Researcher: The target is an antibiotic biosynthesis monooxygenase family protein from Gammaproteobacteria: MSNVIEIVQFQTKKGVQSTDFIRAAEPIGSWVMAQPGFLYRSLSQDEQGVWRDVVYWNSMDDAKKASEAFMREHGQSDFMTMIETSSVEMNHSCVVQSQMAECN

The starting antibody Fv, numbered sequentially along each chain, is: VH: QVQLQQSGAELVRPGTSVKMSCKAAGYSFTSGQFGWIKQRPGHGLEWIGDIYLKYGSTNYNEKFKVKATLTADTSSVTAYMQLSSLTSEDSAIYYCTRYYEIRHQYWGQGTLVTVSA VL: DIVMTQSPSSLAMSVGQKVTLSCKSSQSLFFYFFGMNFLAWYQQKPGQSPKMLVYFASKRASGVPDRFIGSGSGTDFTLTISSVQAEDLADYFCQQYYKTPETFGAGTKLELK

Predicted starting complex, target first:
Amino acid sequence: MSNVIEIVQFQTKKGVQSTDFIRAAEPIGSWVMAQPGFLYRSLSQDEQGVWRDVVYWNSMDDAKKASEAFMREHGQSDFMTMIETSSVEMNHSCVVQSQMAECN
Amino acid sequence: QVQLQQSGAELVRPGTSVKMSCKAAGYSFTSGQFGWIKQRPGHGLEWIGDIYLKYGSTNYNEKFKVKATLTADTSSVTAYMQLSSLTSEDSAIYYCTRYYEIRHQYWGQGTLVTVSA
Amino acid sequence: DIVMTQSPSSLAMSVGQKVTLSCKSSQSLFFYFFGMNFLAWYQQKPGQSPKMLVYFASKRASGVPDRFIGSGSGTDFTLTISSVQAEDLADYFCQQYYKTPETFGAGTKLELK
């Protein structure tokens, strides 16, 4: 069983302010931390305004179960509706190496 | 149940502006969106745009971006749409809708706008 | 923009008959992340505002009778009325909310013989 990276890339709908989107994303962050197999998440935006939501999961099965739960619990949330659905691209990658900075 | 009550019909002259309202009554949630839909005979239903009540963010159909201005008042759970520089093509029924966090979409009764010289 | 094409444009039926309405989109409405199609059906009776019947292609809205059945995926969708009632006389519209701008079909008018 390898860990899996889920990378979701998207744009928000025009007129959605980044600060509003970040606020709408806060409940999603709390929710994802509680999902079985959750390891790490970052939500970022590049210079062109493209968002990347990157989540590390313990297994592909955990990632799939979380996706189904997300649809049920947050599929109609402001976070989800602010996303331009047709812009969404998602990929999964198996983790073959990983390193994390130590807390001092 | 959410009920959407829209302001009354408007008879206006070309070149003027009109502002209509849509108030949510009954269950009121501050999350979610108000949407606006135009209906003319022969032109079907057209989505104008929506506004997030909690955030004030708007999303417009580019066709209507200059024509329509969407605003909202969170405390009264009321959405507003202003149409500017009116022409005969703006004569239509305008519906507000409510998109929800936990509920299905609701429609108001419509506001008839008649632009007449 | 995603073009929504409905057929037939009008249909006359007797009470109790099965009706199937077609809606086709110019692009797939399937959001693979959710496994759902972002398509809705609305009913508009004469002199009234539209009412949502179905969302996500196949889920009935609250209070909608069981005789209204949405189905289809990708670009091809249907609304079936299993046994038409007199009160079902209306225009029926499909709508995609997959891609901005949201777009509606031109509608199908259902009439009783």

Modeller: All structures and effects here are computed, so each outcome reflects a prediction rather than an assay.

Researcher: What comes of changing heavy histidine 104 to aspartate, light phenylalanine 33 to tyrosine and light methionine 36 to lysine?

Modeller: Predicted affinity rises, and this becomes the working design. Light Phe33 lies against target Phe70 and Met90; tyrosine packs against target Val8 and Met90 and hydrogen bonds to Glu6, a natural partner for its hydroxyl. Light Lys36 gains contact with target Met71, as does heavy Ile102 with target Gln76. Heavy 104 has no stable contact before or after. No single change can take the credit.

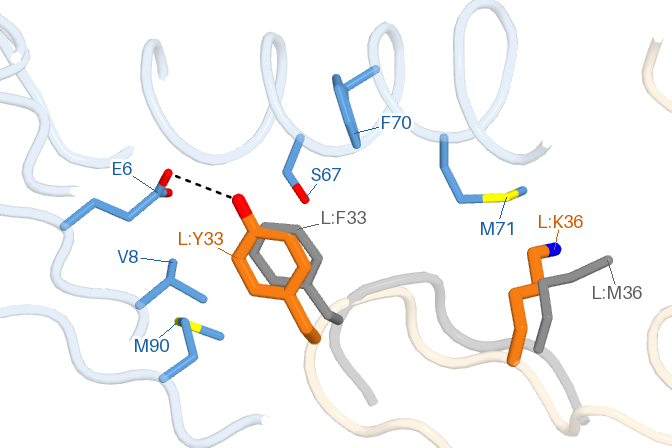
Light phenylalanine 33 to tyrosine and methionine 36 to lysine, with old side chains gray, new ones orange, and target residues including Glu6, Met71 and Met90 blue. Throughout, dashed lines are the polar contacts of just the one model drawn; the text follows the consensus of the predictions, so the two can differ.

Researcher: How about light tyrosine 33 to asparagine and light phenylalanine 38 to glycine?

Modeller: They are predicted to impair binding severely, and the antibody sits differently. Light 33 trades target Glu6, Val8 and Met90 for a hydrogen bond to Asp46, while light 38 loses its packing against target Thr85. Removing both rings probably undermines the original fit.

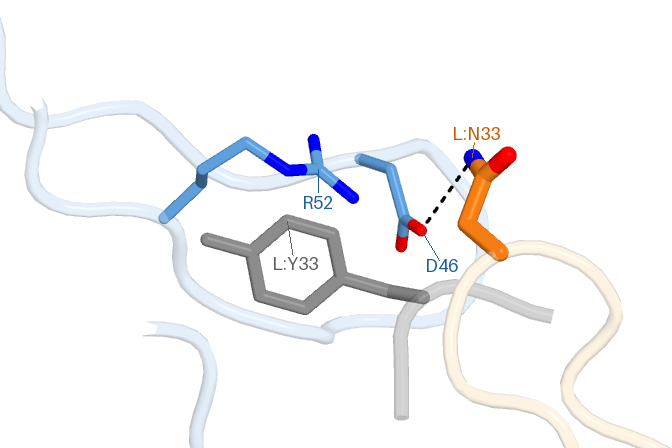
Light tyrosine 33 to asparagine near target Asp46 and Arg52, with the binders superimposed.

Researcher: And heavy glutamate 101 to leucine, light phenylalanine 38 to valine and light tyrosine 98 to serine?

Modeller: Predicted affinity falls sharply. Light Val38 only grazes target Thr85. Light Ser98 keeps the backbone hydrogen bond to target Ser86 but loses the ring's packing against Thr85 and Ser86, suggesting that this patch needs bulky cover. Heavy 101 skims target Gln76 either way.

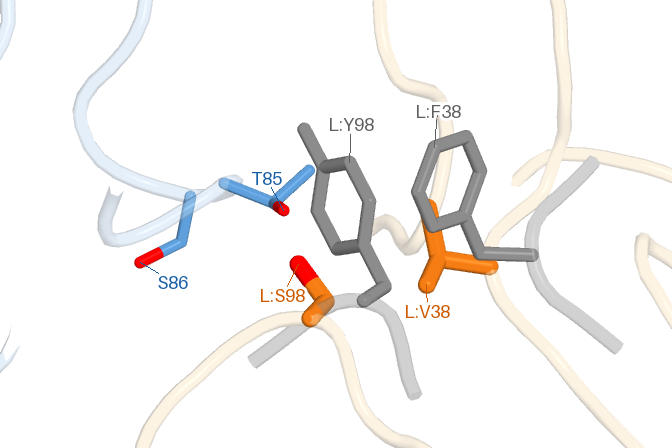
Light tyrosine 98 to serine and phenylalanine 38 to valine beside target Thr85 and Ser86.

Researcher: What about heavy tyrosine 55 to serine, heavy isoleucine 102 to leucine and light phenylalanine 31 to leucine?

Modeller: That set is predicted to diminish binding. Heavy Tyr55 spans target Asp20, Arg23, Ala24, Asp78 and Met82, whereas serine reaches only Asp20. Light Leu31 keeps target Thr85 and Val88 but loses Met80. Heavy 102 still meets target Gln76, so the lost rings are the likelier cause.

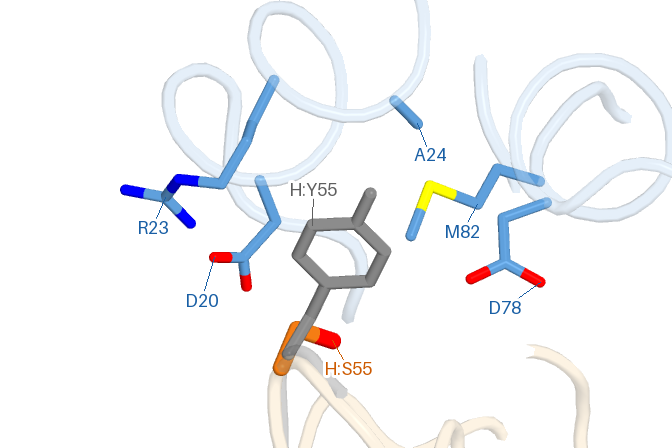
Heavy tyrosine 55 to serine among target Asp20, Arg23, Ala24, Asp78 and Met82.

Researcher: Suppose the changes are heavy glycine 32 to asparagine, lysine 54 to arginine and isoleucine 102 to leucine?

Modeller: They are predicted to be neutral, so the working design stays. Heavy Asn32 adds packing and another hydrogen bond to its backbone bond with target Asp78. Heavy Arg54 merely brushes target Arg23, and heavy Leu102 loosens the contact with target Gln76. Contacts elsewhere come and go, perhaps cancelling out.

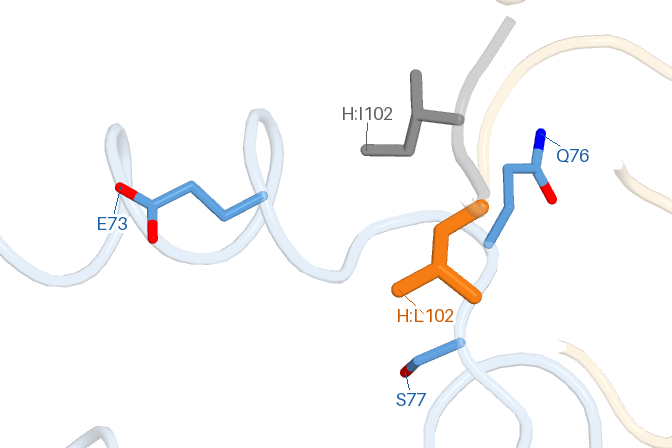
Heavy isoleucine 102 to leucine near target Glu73, Gln76 and Ser77, with the binders superimposed.

Researcher: What follows from heavy tyrosine 52 to serine, heavy tyrosine 55 to glycine and light threonine 100 to histidine?

Modeller: Predicted affinity drops steeply, leaving no reliable pose. In the working design, both heavy tyrosines cover target Asp78 and Met82, and light Thr100 hydrogen bonds to target Glu84. Stripping two neighbouring rings plausibly removes much of the packing surface.

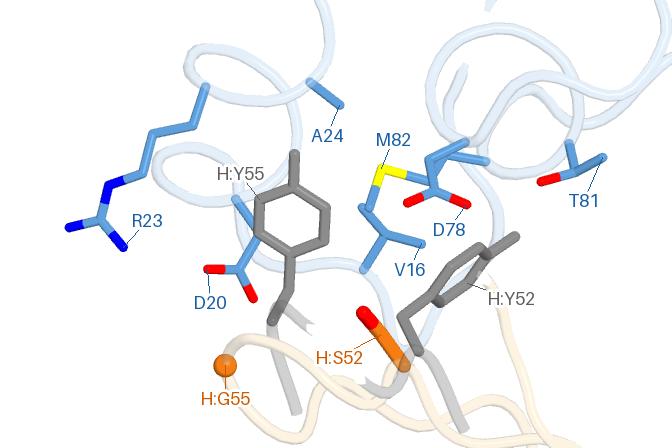
Heavy tyrosine 52 to serine and tyrosine 55 to glycine, overlaid on the working pose near target Asp20, Asp78, Thr81 and Met82.

Researcher: And light phenylalanine 31 to tyrosine with light threonine 100 to isoleucine?

Modeller: The pair is predicted to be strongly deleterious, and the antibody cannot be placed with confidence. Light Phe31 normally rests against target Met80, Thr85 and Val88, where a hydroxyl may fit poorly. Isoleucine also cannot reproduce threonine's side-chain hydrogen bond to target Glu84. Either could be responsible.

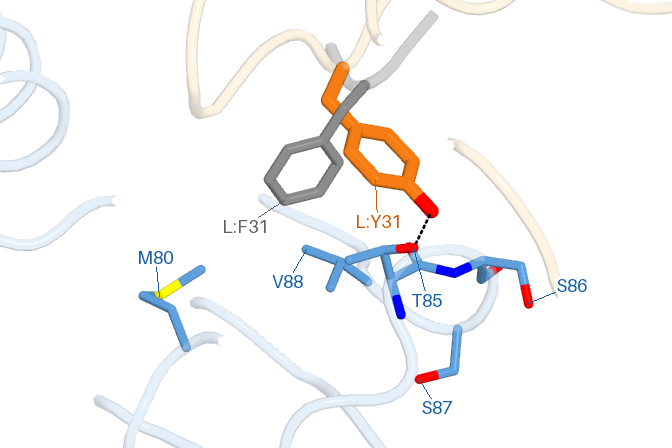
Light phenylalanine 31 to tyrosine beside target Met80, Thr85 and Val88.

Researcher: How do heavy serine 31 to tyrosine, heavy tyrosine 99 to histidine and light phenylalanine 34 to isoleucine fare?

Modeller: They are predicted to diminish binding greatly, with no dependable pose. The original heavy residues only graze the target, but light Phe34 nestles against target Phe70, Met71, Gly75 and Met80. Branched isoleucine may fill that hydrophobic patch poorly, though the heavy changes could matter too.

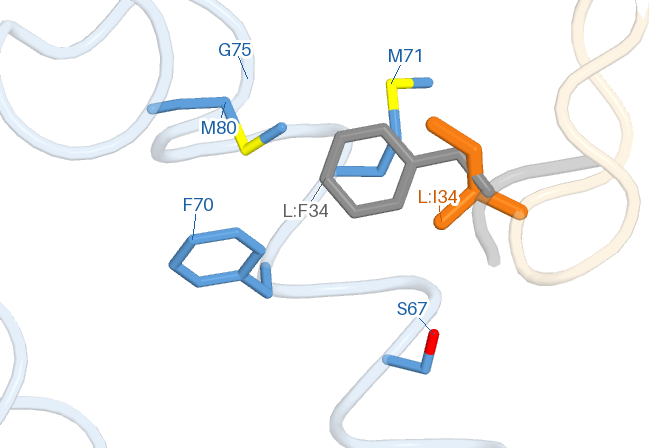
Light phenylalanine 34 to isoleucine, overlaid on the working pose near target Phe70, Met71 and Met80.

Researcher: What about heavy asparagine 59 to serine and light phenylalanine 34 to tyrosine?

Modeller: Predicted affinity falls a long way, and the pose is uncertain. Heavy Asn59 touches target Lys13 and hydrogen bonds to the backbone of target Gly15, which shorter serine might not reach. Tyrosine keeps the ring at light 34 but would bring a hydroxyl into nonpolar surroundings.

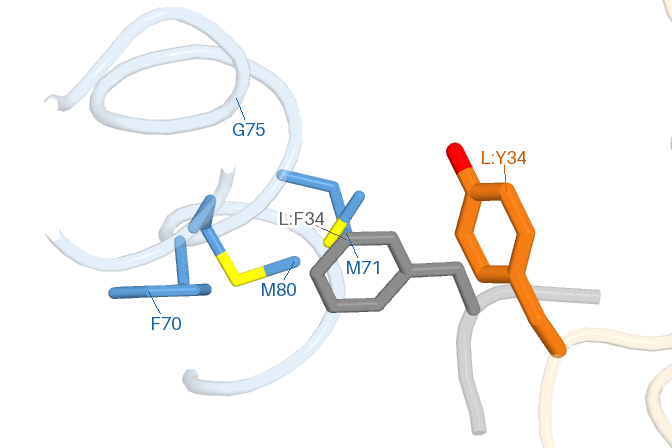
Light phenylalanine 34 to tyrosine among target Phe70, Met71, Gly75 and Met80.

Researcher: And heavy glycine 32 to asparagine, heavy asparagine 59 to lysine and light phenylalanine 34 to aspartate?

Modeller: This design is predicted to impair binding badly and has no trustworthy pose. Heavy Asn32 also appears in a neutral design, so suspicion falls on the new charges: lysine near target Lys13, and aspartate in the hydrophobic patch around target Met71.

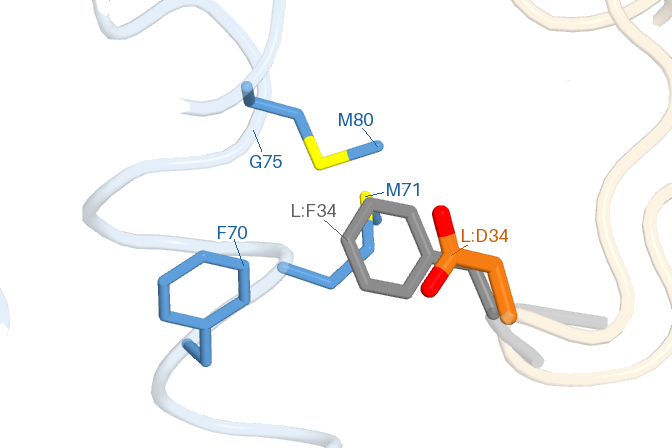
Light phenylalanine 34 to aspartate, overlaid on the working pose near target Phe70, Met71 and Met80.

Researcher: What happens with heavy tyrosine 99 to proline and heavy arginine 103 to phenylalanine?

Modeller: They are predicted to boost binding, and both join the working design. Heavy Arg103 has no stable contact, whereas phenylalanine lies against target Met71, Gly75 and Gln76, plausibly extending the hydrophobic cover beside light Phe34. Heavy Pro99 packs against target Gln76, which tyrosine only brushes. The backbones of heavy Ile102 and Asp104 now hydrogen bond to that glutamine, and heavy Ser31 bonds to target Asp78.

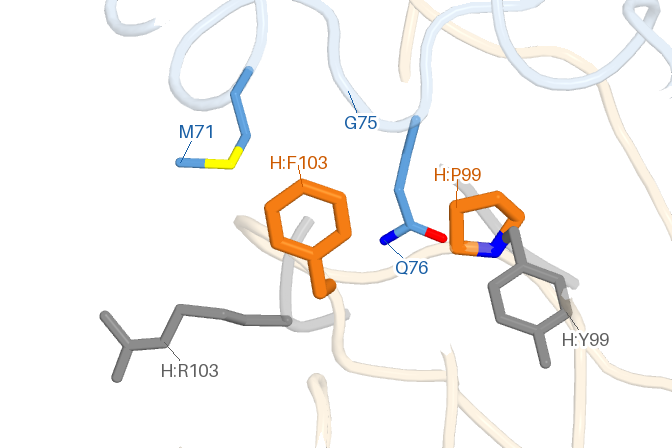
Heavy arginine 103 to phenylalanine and tyrosine 99 to proline beside target Met71, Gly75 and Gln76.

Researcher: How about heavy serine 31 to glycine, heavy isoleucine 102 to threonine and light tyrosine 98 to alanine?

Modeller: Predicted affinity falls. Heavy 31 gives up its hydrogen bond to target Asp78, and light 98 its packing against target Thr85 and Ser86. Light Phe31 also slips off target Met80 and Thr85. The backbone bonds from heavy 102 and light 98 survive, which points to lost side-chain contacts as the cost.

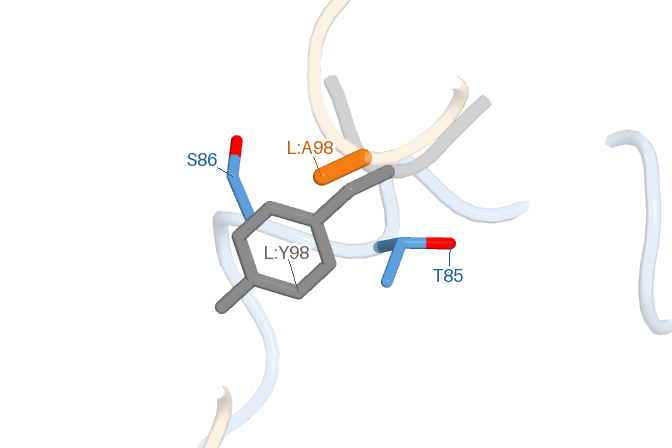
Light tyrosine 98 to alanine beside target Thr85 and Ser86.

Researcher: And heavy tyrosine 52 to serine with light tyrosine 33 to arginine?

Modeller: That is predicted to be highly deleterious. Heavy Tyr52 packs against target Asp78, Thr81 and Met82 and hydrogen bonds to the latter two; serine offers only a bond to Asp78. Light Arg33 touches target Val8 and Met90 but, despite its positive charge, loses the bond to target Glu6. Both losses may contribute.

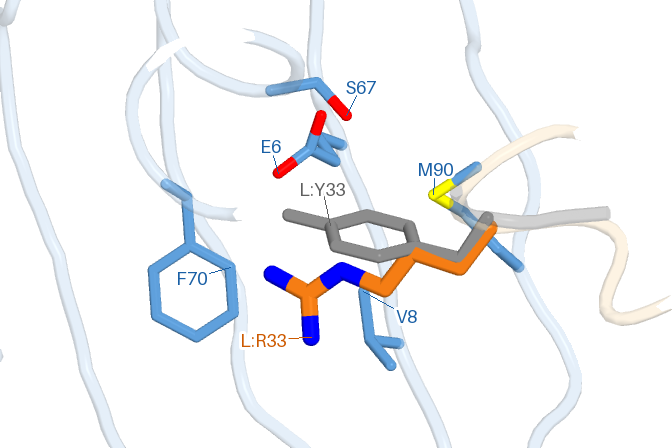
Light tyrosine 33 to arginine near target Glu6, Val8, Phe70 and Met90.

Researcher: What of heavy threonine 30 to tyrosine, glycine 32 to tyrosine and asparagine 59 to aspartate?

Modeller: Predicted affinity plunges, and no convincing pose emerges. Heavy Thr30 skims target Asp78 and heavy Gly32 bonds to it through the backbone, so two large rings might crowd that spot. Aspartate would seem compatible with target Lys13, which heavy Asn59 touches, but its role is unresolved.

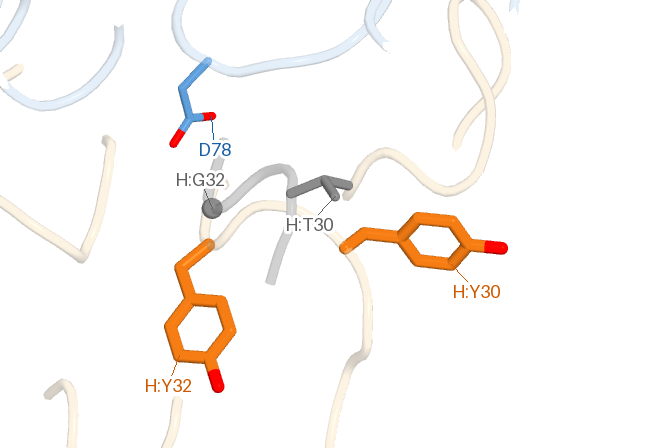
Heavy threonine 30 to tyrosine and glycine 32 to tyrosine, overlaid on the working pose near target Asp78.

Researcher: How does heavy tyrosine 55 to valine do alongside light tyrosine 33 to valine?

Modeller: Together they are predicted to impair binding greatly, leaving the placement unsure. Valine is probably too short to span target Asp20 and Met82 as heavy Tyr55 does, and it lacks the hydroxyl that light Tyr33 offers target Glu6.

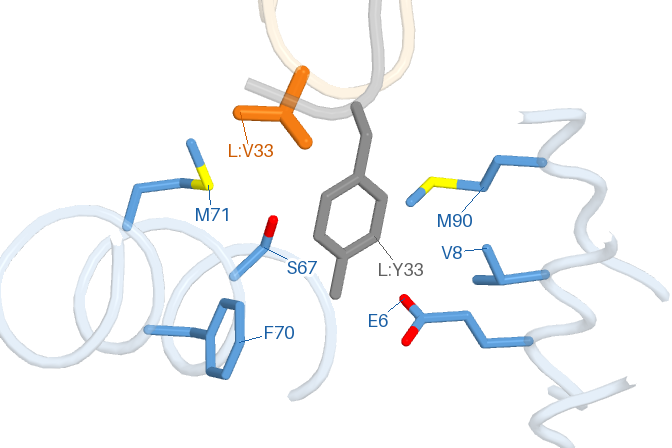
Light tyrosine 33 to valine near target Glu6, Phe70 and Met90.

Researcher: And heavy glutamine 33 to histidine, heavy proline 99 to asparagine and light tyrosine 98 to histidine?

Modeller: A large fall in affinity is predicted, without a reliable pose. The original residues pack against target Thr81, Gln76 and the Thr85 and Ser86 pair, respectively. Three separate sites change at once, and the contacts do not reveal which matters most.

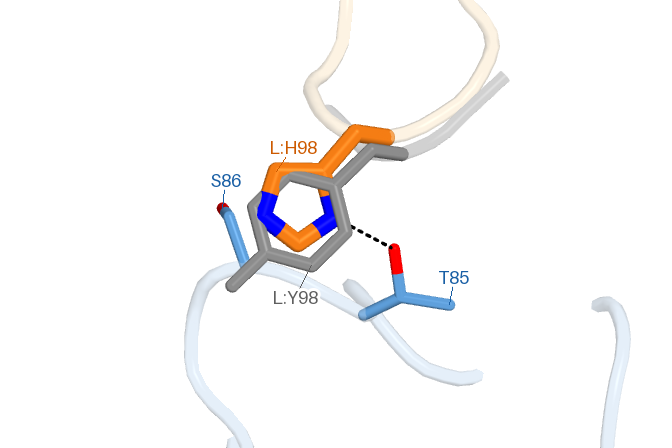
Light tyrosine 98 to histidine beside target Thr85 and Ser86.

Researcher: What about heavy glycine 32 to serine, threonine 58 to alanine and isoleucine 102 to aspartate?

Modeller: These are predicted to improve binding, and all enter the working design. Heavy Ser32 keeps the backbone bond to target Asp78 and adds one from its hydroxyl, a compact partner for a carboxylate. Heavy Ala58, like threonine, hardly meets the target, but neighbouring Ser57 and Asn59 gain bonds to the backbones of target Gln17 and Gly15. Such gains may outweigh the bonds lost from heavy 102 and 104 to target Gln76, and from heavy Ser31 to target Asp78.

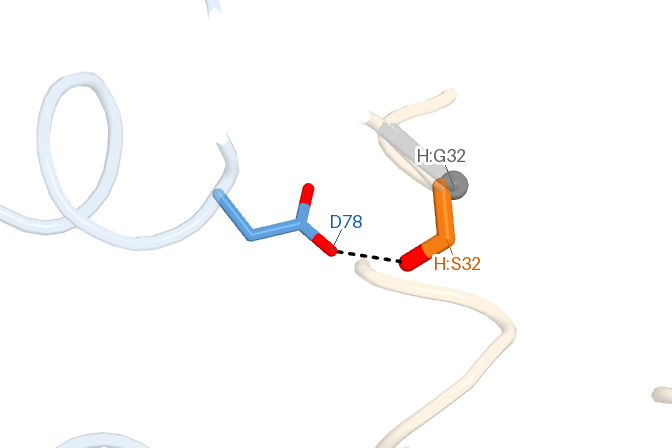
Heavy glycine 32 to serine beside target Asp78.

Researcher: And heavy serine 32 to asparagine, heavy tyrosine 52 to phenylalanine and light tyrosine 32 to serine?

Modeller: Predicted affinity holds about steady, so the working design stays. Heavy Asn32 keeps the bonds to target Asp78 and adds packing, while light Ser32 loses target Met90. Heavy Phe52 sheds tyrosine's hydrogen bonds yet still covers target Asp78, Thr81 and Met82. The ring may therefore matter more than the hydroxyl, although the asparagine could be compensating.

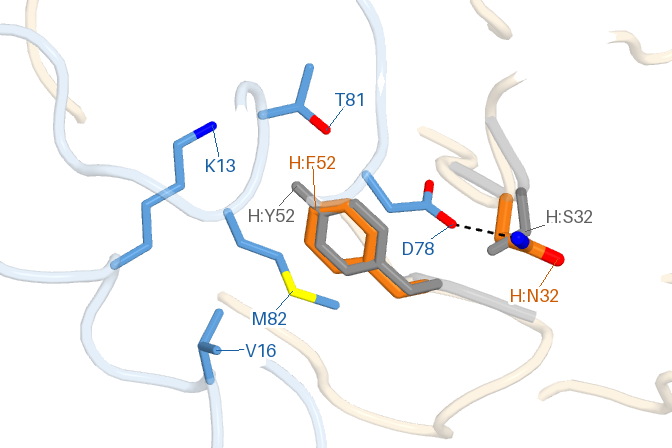
Heavy tyrosine 52 to phenylalanine and serine 32 to asparagine near target Asp78, Thr81 and Met82.

Researcher: Which design is best overall?

Modeller: The working design, with heavy Ser32, Ala58, Pro99, Asp102, Phe103 and Asp104, and light Tyr33 and Lys36. Its interface is confidently modelled, and its predicted affinity is far above the starting design's. Its sequence is: VH: QVQLQQSGAELVRPGTSVKMSCKAAGYSFTSSQFGWIKQRPGHGLEWIGDIYLKYGSANYNEKFKVKATLTADTSSVTAYMQLSSLTSEDSAIYYCTRPYEDFDQYWGQGTLVTVSA VL: DIVMTQSPSSLAMSVGQKVTLSCKSSQSLFFYYFGKNFLAWYQQKPGQSPKMLVYFASKRASGVPDRFIGSGSGTDFTLTISSVQAEDLADYFCQQYYKTPETFGAGTKLELK

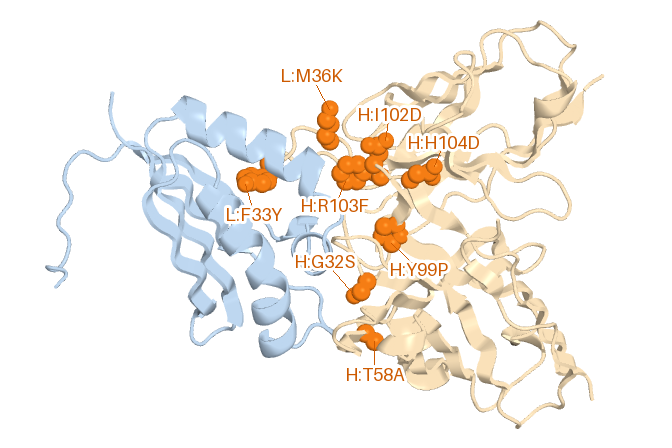
The whole final complex, with the target pale blue, the binder pale orange and side chains that differ from the start as orange spheres.

Researcher: What does this target want from a binder?

Modeller: The predictions favor broad aromatic cover, though grouped changes make each position's role an inference. Rings at heavy 52 and 55 cover target Asp78 and Met82. Phenylalanines at light 34 and heavy 103 suit the hydrophobic patch around target Met71, while light Phe31, Phe38 and Tyr98 surround target Thr85.

Around those rings, they favor well-placed hydrogen bonds: light Tyr33 to target Glu6, light Thr100 to target Glu84, heavy Asn59 to the backbone of target Gly15, and serine or asparagine at heavy 32 to target Asp78. Compact heavy Pro99 fits against target Gln76, while light 32 and heavy 102 appear more tolerant.

They disfavor shrinking the central rings, adding a hydroxyl or charge at light 34, and crowding target Asp78 with bulky side chains at heavy 30 and 32.